User: The target is the urease accessory protein UreE from Paenarthrobacter aurescens: MIIEKILGNLHQQPDAYASHHKEKVVLPSTLLVKRIQRVTTDHGKELGIRLPAGTGDLRDGDILAIDQHNIIVVSVLPTDVLVIKARTIHEMGVVAHSLGNRHLQAQFFDGSSEYGAEVMVCQYDHTVEDYLKSVGVPYDRQERVMPVPFRHAEHSH

The starting design is a 92-residue minibinder: SRRIFLNSSEEPDEEGYYPVYFFDDPKASEEDKELFRRVAREVIREVESSEELKKNIKVRYLKWDKHESLVLFAKDRELQERFHRKISRLLR

Folding the sequences together gives this model.
């Protein structure tokens, strides 16, 4: 089966397919940017994804196929992250500059987000955790489905 | 339903490698996690047993709190397809 377009997003249509079984294509966040890939579902089915240029990244809840009683939907694996809860603008500035010098990608959220606070979020790395402990900045390690995937080198060591 | 997944990108990464992603997720049963580990160990052992394979495949094993992944970075599509098919066979 070859998927050539996204049919919608389940989060934009919460009631539509309520009676359909949801077959999942589970993707790590690093594969959300890939338009041409071979994937497996939680039913063991293999699919080809071949999306045109300009389609944009895959997202959690993207509908790939619709049958009479079944839909195939993207399910993004949570990312292991550090949620950095700096207490002051100065503290956030120092941490963001230091971690930015390591070429780490980060996302920032405010109190209107699911975090309910001003936070900096980056992928888990034990050296980042050690740094945060050494400077005494509050943080929490969580597993989160990121609203936008972290973009980084396709190959990392 | 099995919570073990096998994905391959037909697009090379920045360094020109073609990845094969093999992973479980937090909802995987202990039976599925054991199958994942057994297959992953078999694949790692095969790559490491050959100097030719070691030169042409980079192996990255990642362990998170609730799931694990094996990523093979193959130098070309033929080698990527070989290991994609091997893992698929081992999962049967």
């Amino acid at each position: 089966m070859i998927i050539e377009k996204i049919l919608g997003n389940l989060h934009q249509q919460p009631d539509a397919y309520a009676s359909h079984h949801k077959e999942k294509v589970v993707l790590p966040s690093t594969l959300l940017v890939k338009r041409i890939q071979r994937v497996t579902t939680d039913h063991g089915k293999e699919l080809g994804i071949r999306l045109p240029a300009g389609t944009g990244d895959l997202r959690d809840g993207d509908i790939l196929a619709i049958d009479q009683h079944n839909i195939i939907v993207v399910s993004v694996l949570p990312t292991d992250v550090l949620v950095i809860k700096a207490r002051t603008i100065h503290e956030m500035g120092v941490v963001a500059h230091s971690l930015g010098n390591r070429h780490l990608q980060a996302q920032f959220f405010d109190g209107s987000s699911e975090y309910g606070a001003e936070v900096m979020v980056c992928q888990y790395d034990h050296t980042v955790e050690d740094y945060l402990k050494s400077v005494g900045v509050p943080y929490d390690r969580q597993e989160r489905v990121m609203p936008v995937p972290f973009r980084h080198a396709e190959h990392s060591h | 339903s099995r919570r073990i997944f096998l994905n391959s990108s037909e697009e090379p990464d920045e360094e020109g490698y073609y990845p094969v992603y093999f992973f479980d997720d937090p909802k995987a049963s202990e039976e599925d996690k054991e199958l994942f580990r057994r297959v992953a160990r078999e694949v790692i052992r095969e790559v490491e047993s050959s100097e030719e394979l070691k030169k042409n495949i980079k192996v990255r094993y990642l362990k998170w709190d609730k799931h694990e992944s094996l990523v093979l970075f193959a130098k070309d599509r033929e080698l990527q397809e070989r290991f994609h098919r091997k893992i698929s066979r081992l999962l049967r």

Where do they meet?

Expert: The binder's first strand pairs with a target strand, through backbone hydrogen bonds from binder L6 and S8 to target T40 and R38. Binder F5, Y21 and F23 cover a nonpolar patch formed by target V26, P28, L31 and L77. Binder R3, E11 and E81 make salt bridges with target D42, R35 and R38, respectively. Every structure and every statement about binding here comes from prediction, not measurement.

User: How does the binder fare with D13R+R60S?

Expert: It is less likely to bind, by the model, so the start remains the current lead. Position 13 grazes target K34 either way, and the new arginine also brushes target S156, which position 60 stops touching. Binder N7 trades hydrogen bonds to the target's V26 and T40 backbone for one to Q37. Neither replacement can be blamed alone.

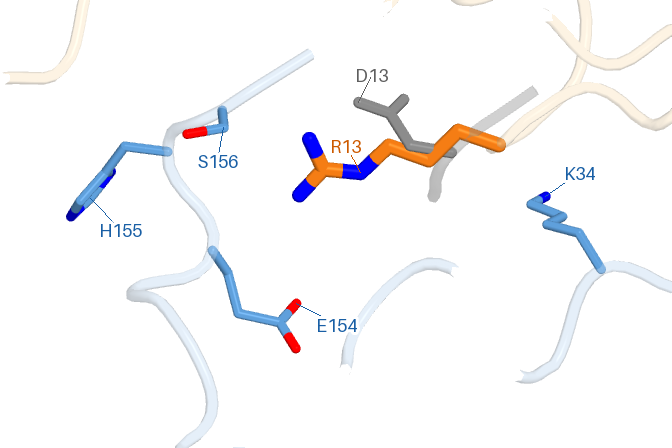
D13R, with the old side chain gray, the new one orange, and target K34, E154, H155 and S156 blue. The close-ups each come from a single predicted structure, whose polar contacts are dashed; the description keeps to bonds found in a majority of the models.

User: What does F23M do?

Expert: The predicted chance of binding is about the same, and F23 stays. Methionine keeps the packing on target P28 and L77 but loses V26. A flexible nonpolar chain seems an adequate substitute for the ring.

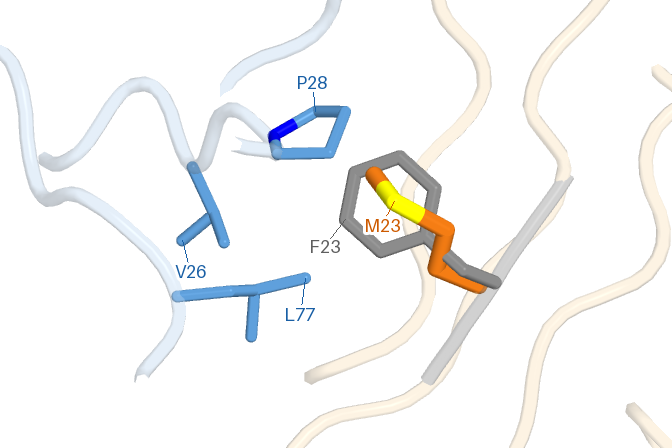
F23M beside target V26, P28 and L77.

User: And S1K?

Expert: The model finds it about as likely to bind, so it is not kept. Serine only grazes target D42, while the longer lysine rests against D42 and H43. Extra contact at this terminus apparently adds little.

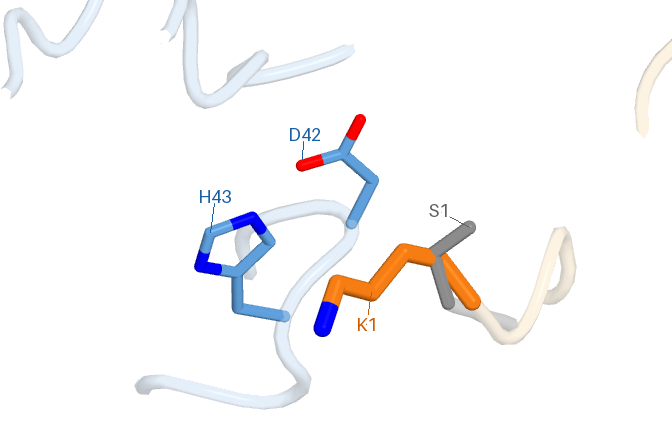
S1K with target D42 and H43.

User: What about R60Q?

Expert: This variant is far less likely to bind, by the model, and cannot be placed reliably on the target. Binder R60 only skims target S156, so its contacts do not explain the drop. Its positive charge or its role in the binder's own strand may matter.

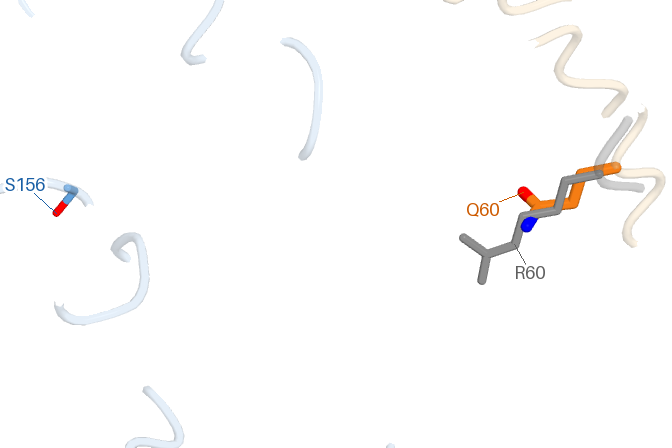
R60Q near target S156.

User: How does E11D+R60N compare?

Expert: Binding becomes far less likely in the prediction, with no dependable pose. In the current lead, binder E11 forms a salt bridge with target R35, hydrogen-bonds to its backbone and lies against I36. The shorter aspartate may not reach, but losing binder R60 could be enough by itself.

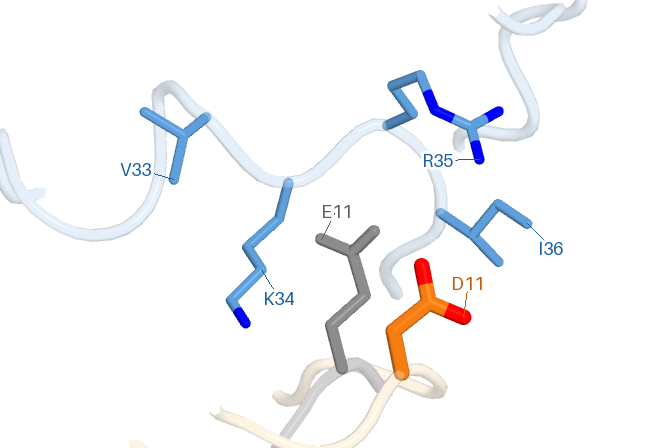
E11D alongside target V33, K34, R35 and I36.

User: What happens with L6T+S9E?

Expert: The model rates it far less likely to bind and settles on no clear arrangement. Both replacements fall in the pairing strand, where binder L6 hydrogen-bonds to target T40 and binder S9 sits against target K34. Glutamate might crowd that spot despite its complementary charge, or threonine might support the binder's fold less well.

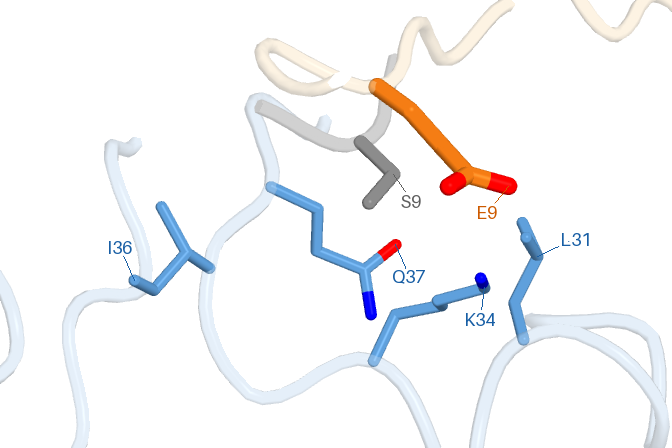
S9E among target L31, K34, I36 and Q37.

User: And F5Y?

Expert: Predicted binding is less likely. Tyrosine lies against target V26, T41 and D42 just as phenylalanine does, while binder N7 loses its hydrogen bond to the target's V26 backbone. The added hydroxyl may be awkward to accommodate in a partly nonpolar site.

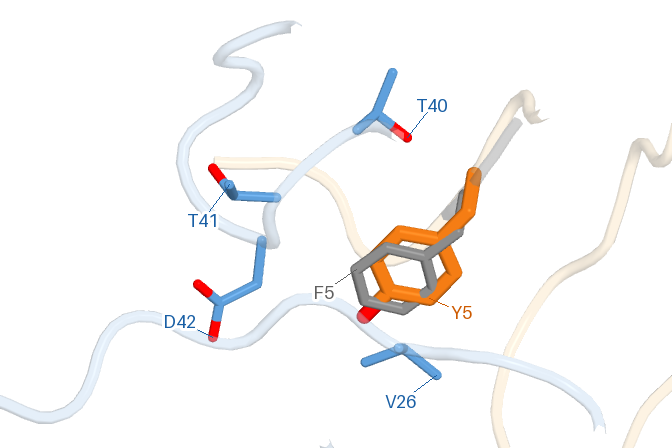
F5Y with target V26, T40, T41 and D42.

User: What comes of S8E+S9W?

Expert: The pair is far less likely to bind, by the model, and yields no trustworthy complex. Binder S8 normally pairs backbone to backbone with target R38, and binder S9 touches target K34. Both variants that enlarge position 9 fare badly, which suggests limited room, though neither changes it alone.

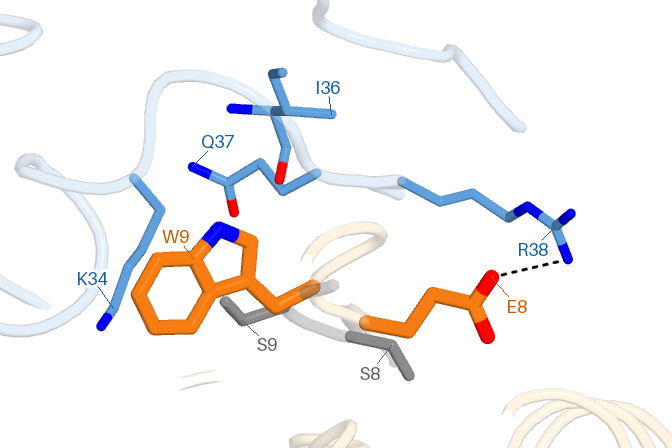
S8E+S9W near target K34, I36, Q37 and R38.

User: What about N7Y+F23M?

Expert: It comes out far less likely to bind, with its modelled position uncertain. F23M alone is neutral, so suspicion falls on N7Y or the combination. Binder N7 tucks against target L31 and V39 and hydrogen-bonds to the V26 and T40 backbone, in a space probably too tight for tyrosine.

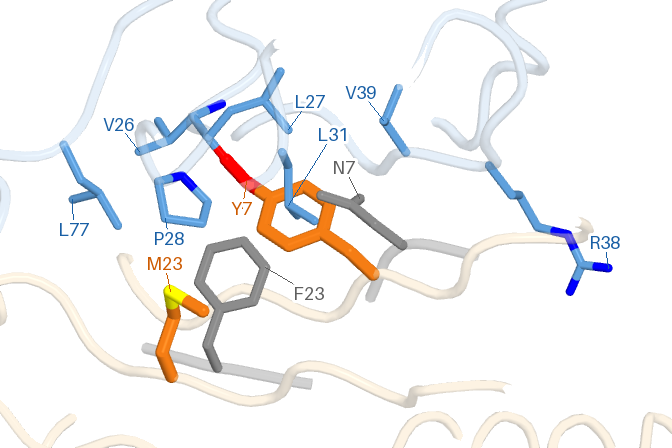
N7Y+F23M with target V26, P28, L31, V39 and L77.

User: How does D65P+H84W do?

Expert: It is slightly more likely to bind, by the model, and replaces the start as the current lead. In a binder loop, proline removes a negative charge near target E143 and contacts target D80. On the third helix, tryptophan keeps histidine's packing on target R38 and hydrogen bond to E46, loses the hydrogen bond to R38, and adds packing on T40 and E46. Less repulsion, broader packing or both could account for the gain.

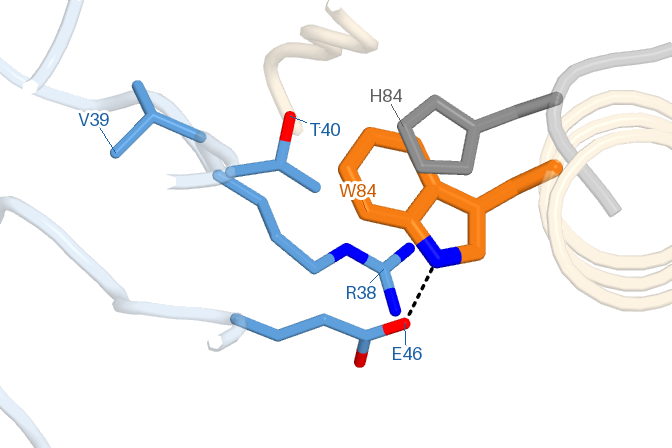
H84W beside target R38, V39, T40 and E46.

User: What does W84L do to that design?

Expert: It makes binding less likely in the model, so W84 stays. Leucine merely brushes target R38, giving up the packing on T40 and E46 and the hydrogen bond to E46. Binder L6 also loses its hydrogen bonding to target T40. This surface seems to prefer a ring that can donate a hydrogen bond, as histidine and tryptophan both can.

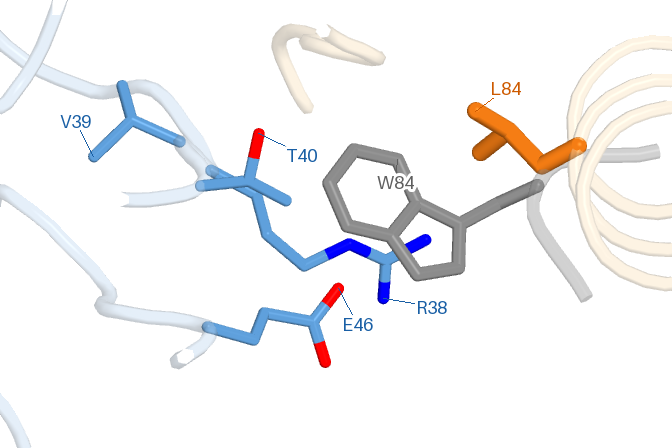
W84L with target R38, V39, T40 and E46.

User: And D24Y?

Expert: This variant is more likely to bind, by the model, and becomes the current lead. The aspartate, on the second strand, grazes target L77, while tyrosine has no lasting target contact, so direct contacts do not explain the gain. The effect may be indirect, as binder R3 gains packing on target D42 and binder E11 gains hydrogen bonds to target K34 and R35.

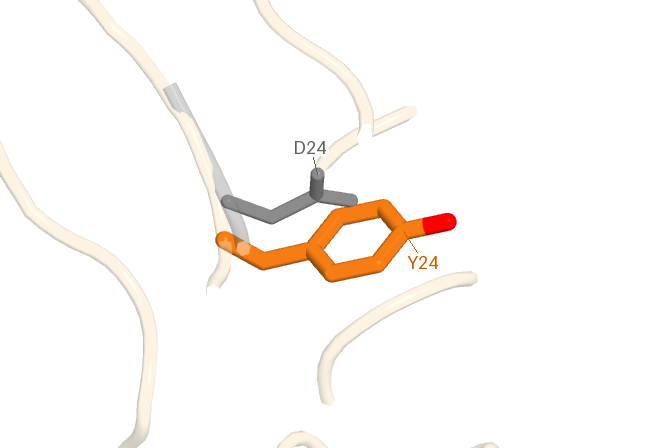
D24Y, with no target residue close enough to be drawn.

User: What is the result of P26L?

Expert: The modelled likelihood of binding falls, and proline is retained. Leucine keeps the contact with target P78 and reaches E143, but binder P65 and H67 lose their packing on target D80 and L77. Proline's rigidity may help hold this loop and its neighbours in place.

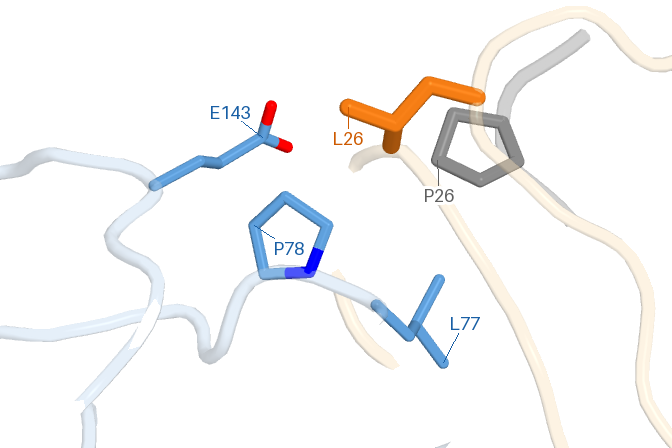
P26L near target L77, P78 and E143.

User: How about K66G?

Expert: By the model, it is less likely to bind, so K66 stays. This loop lysine lies against target E143 and makes a backbone hydrogen bond with it, whereas glycine hardly reaches it. Removing a positive side chain beside an acidic residue, and loosening the loop, could both contribute.

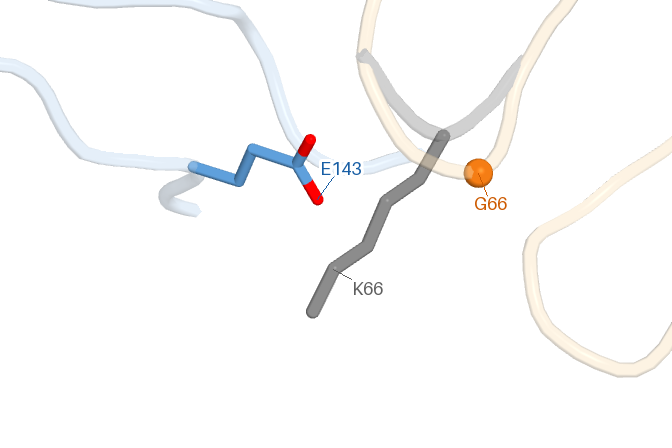
K66G beside target E143.

User: What does W64Y give?

Expert: Binding is slightly more likely in the prediction, making this the current lead. Tryptophan on the third strand rests on target D80, while the smaller tyrosine only skims target E143. The contacts offer no clear reason for the small gain.

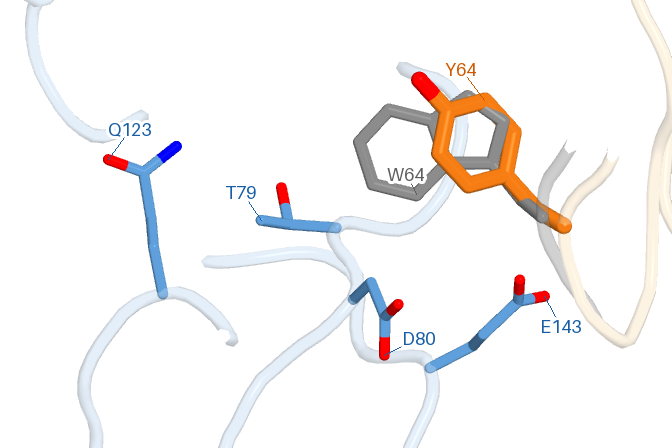
W64Y with target T79, D80, Q123 and E143.

User: And E10W?

Expert: The model sees essentially no change in the chance of binding, and E10 is kept. The loop glutamate contacts target I36 and forms a salt bridge with R50. Tryptophan instead pairs its backbone with that of I36. Binder E11 and P12 lose hydrogen bonds to target K34 while binder D13 gains contact with target H155, so the changes may cancel.

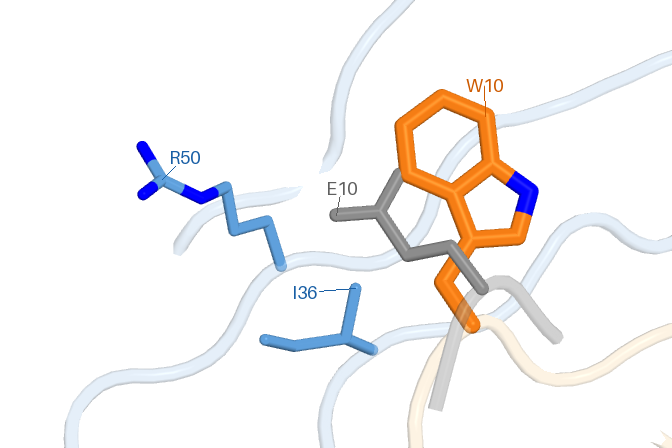
E10W near target I36 and R50.

User: Which design is best overall?

Expert: The one carrying D24Y+W64Y+D65P+H84W: SRRIFLNSSEEPDEEGYYPVYFFYDPKASEEDKELFRRVAREVIREVESSEELKKNIKVRYLKYPKHESLVLFAKDRELQERFWRKISRLLR

It is far more likely to bind than the start, by the model, although confidence in its predicted interface is only moderate.

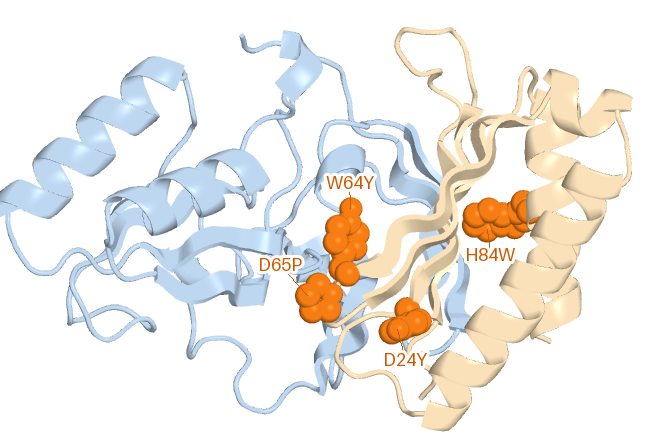
The whole final complex, with the target pale blue, the binder pale orange and the side chains that differ from the start as orange spheres.

User: What does this target want from a binder?

Expert: The predictions favor a binder strand paired along target R38 and T40, with small polar residues at binder positions 7 to 9. Beside it, binder F5, Y21 and F23 cover the nonpolar patch, with phenylalanine preferred over tyrosine at 5 and methionine tolerated at 23. Binder R3, E11 and E81 supply charges complementary to target D42, R35 and R38, though no variant isolates their contributions.

They also favor a hydrogen-bonding ring at binder 84, proline at 26, lysine at 66 and tyrosine at 24, with a slight preference for tyrosine at 64. Proline at 65 is supported only together with W84. The changes to avoid are added bulk at binder 7 to 9, leucine at 26 or 84, glycine at 66, and replacing R60, since every variant lacking it is predicted to fare worse despite its minimal contact with the target.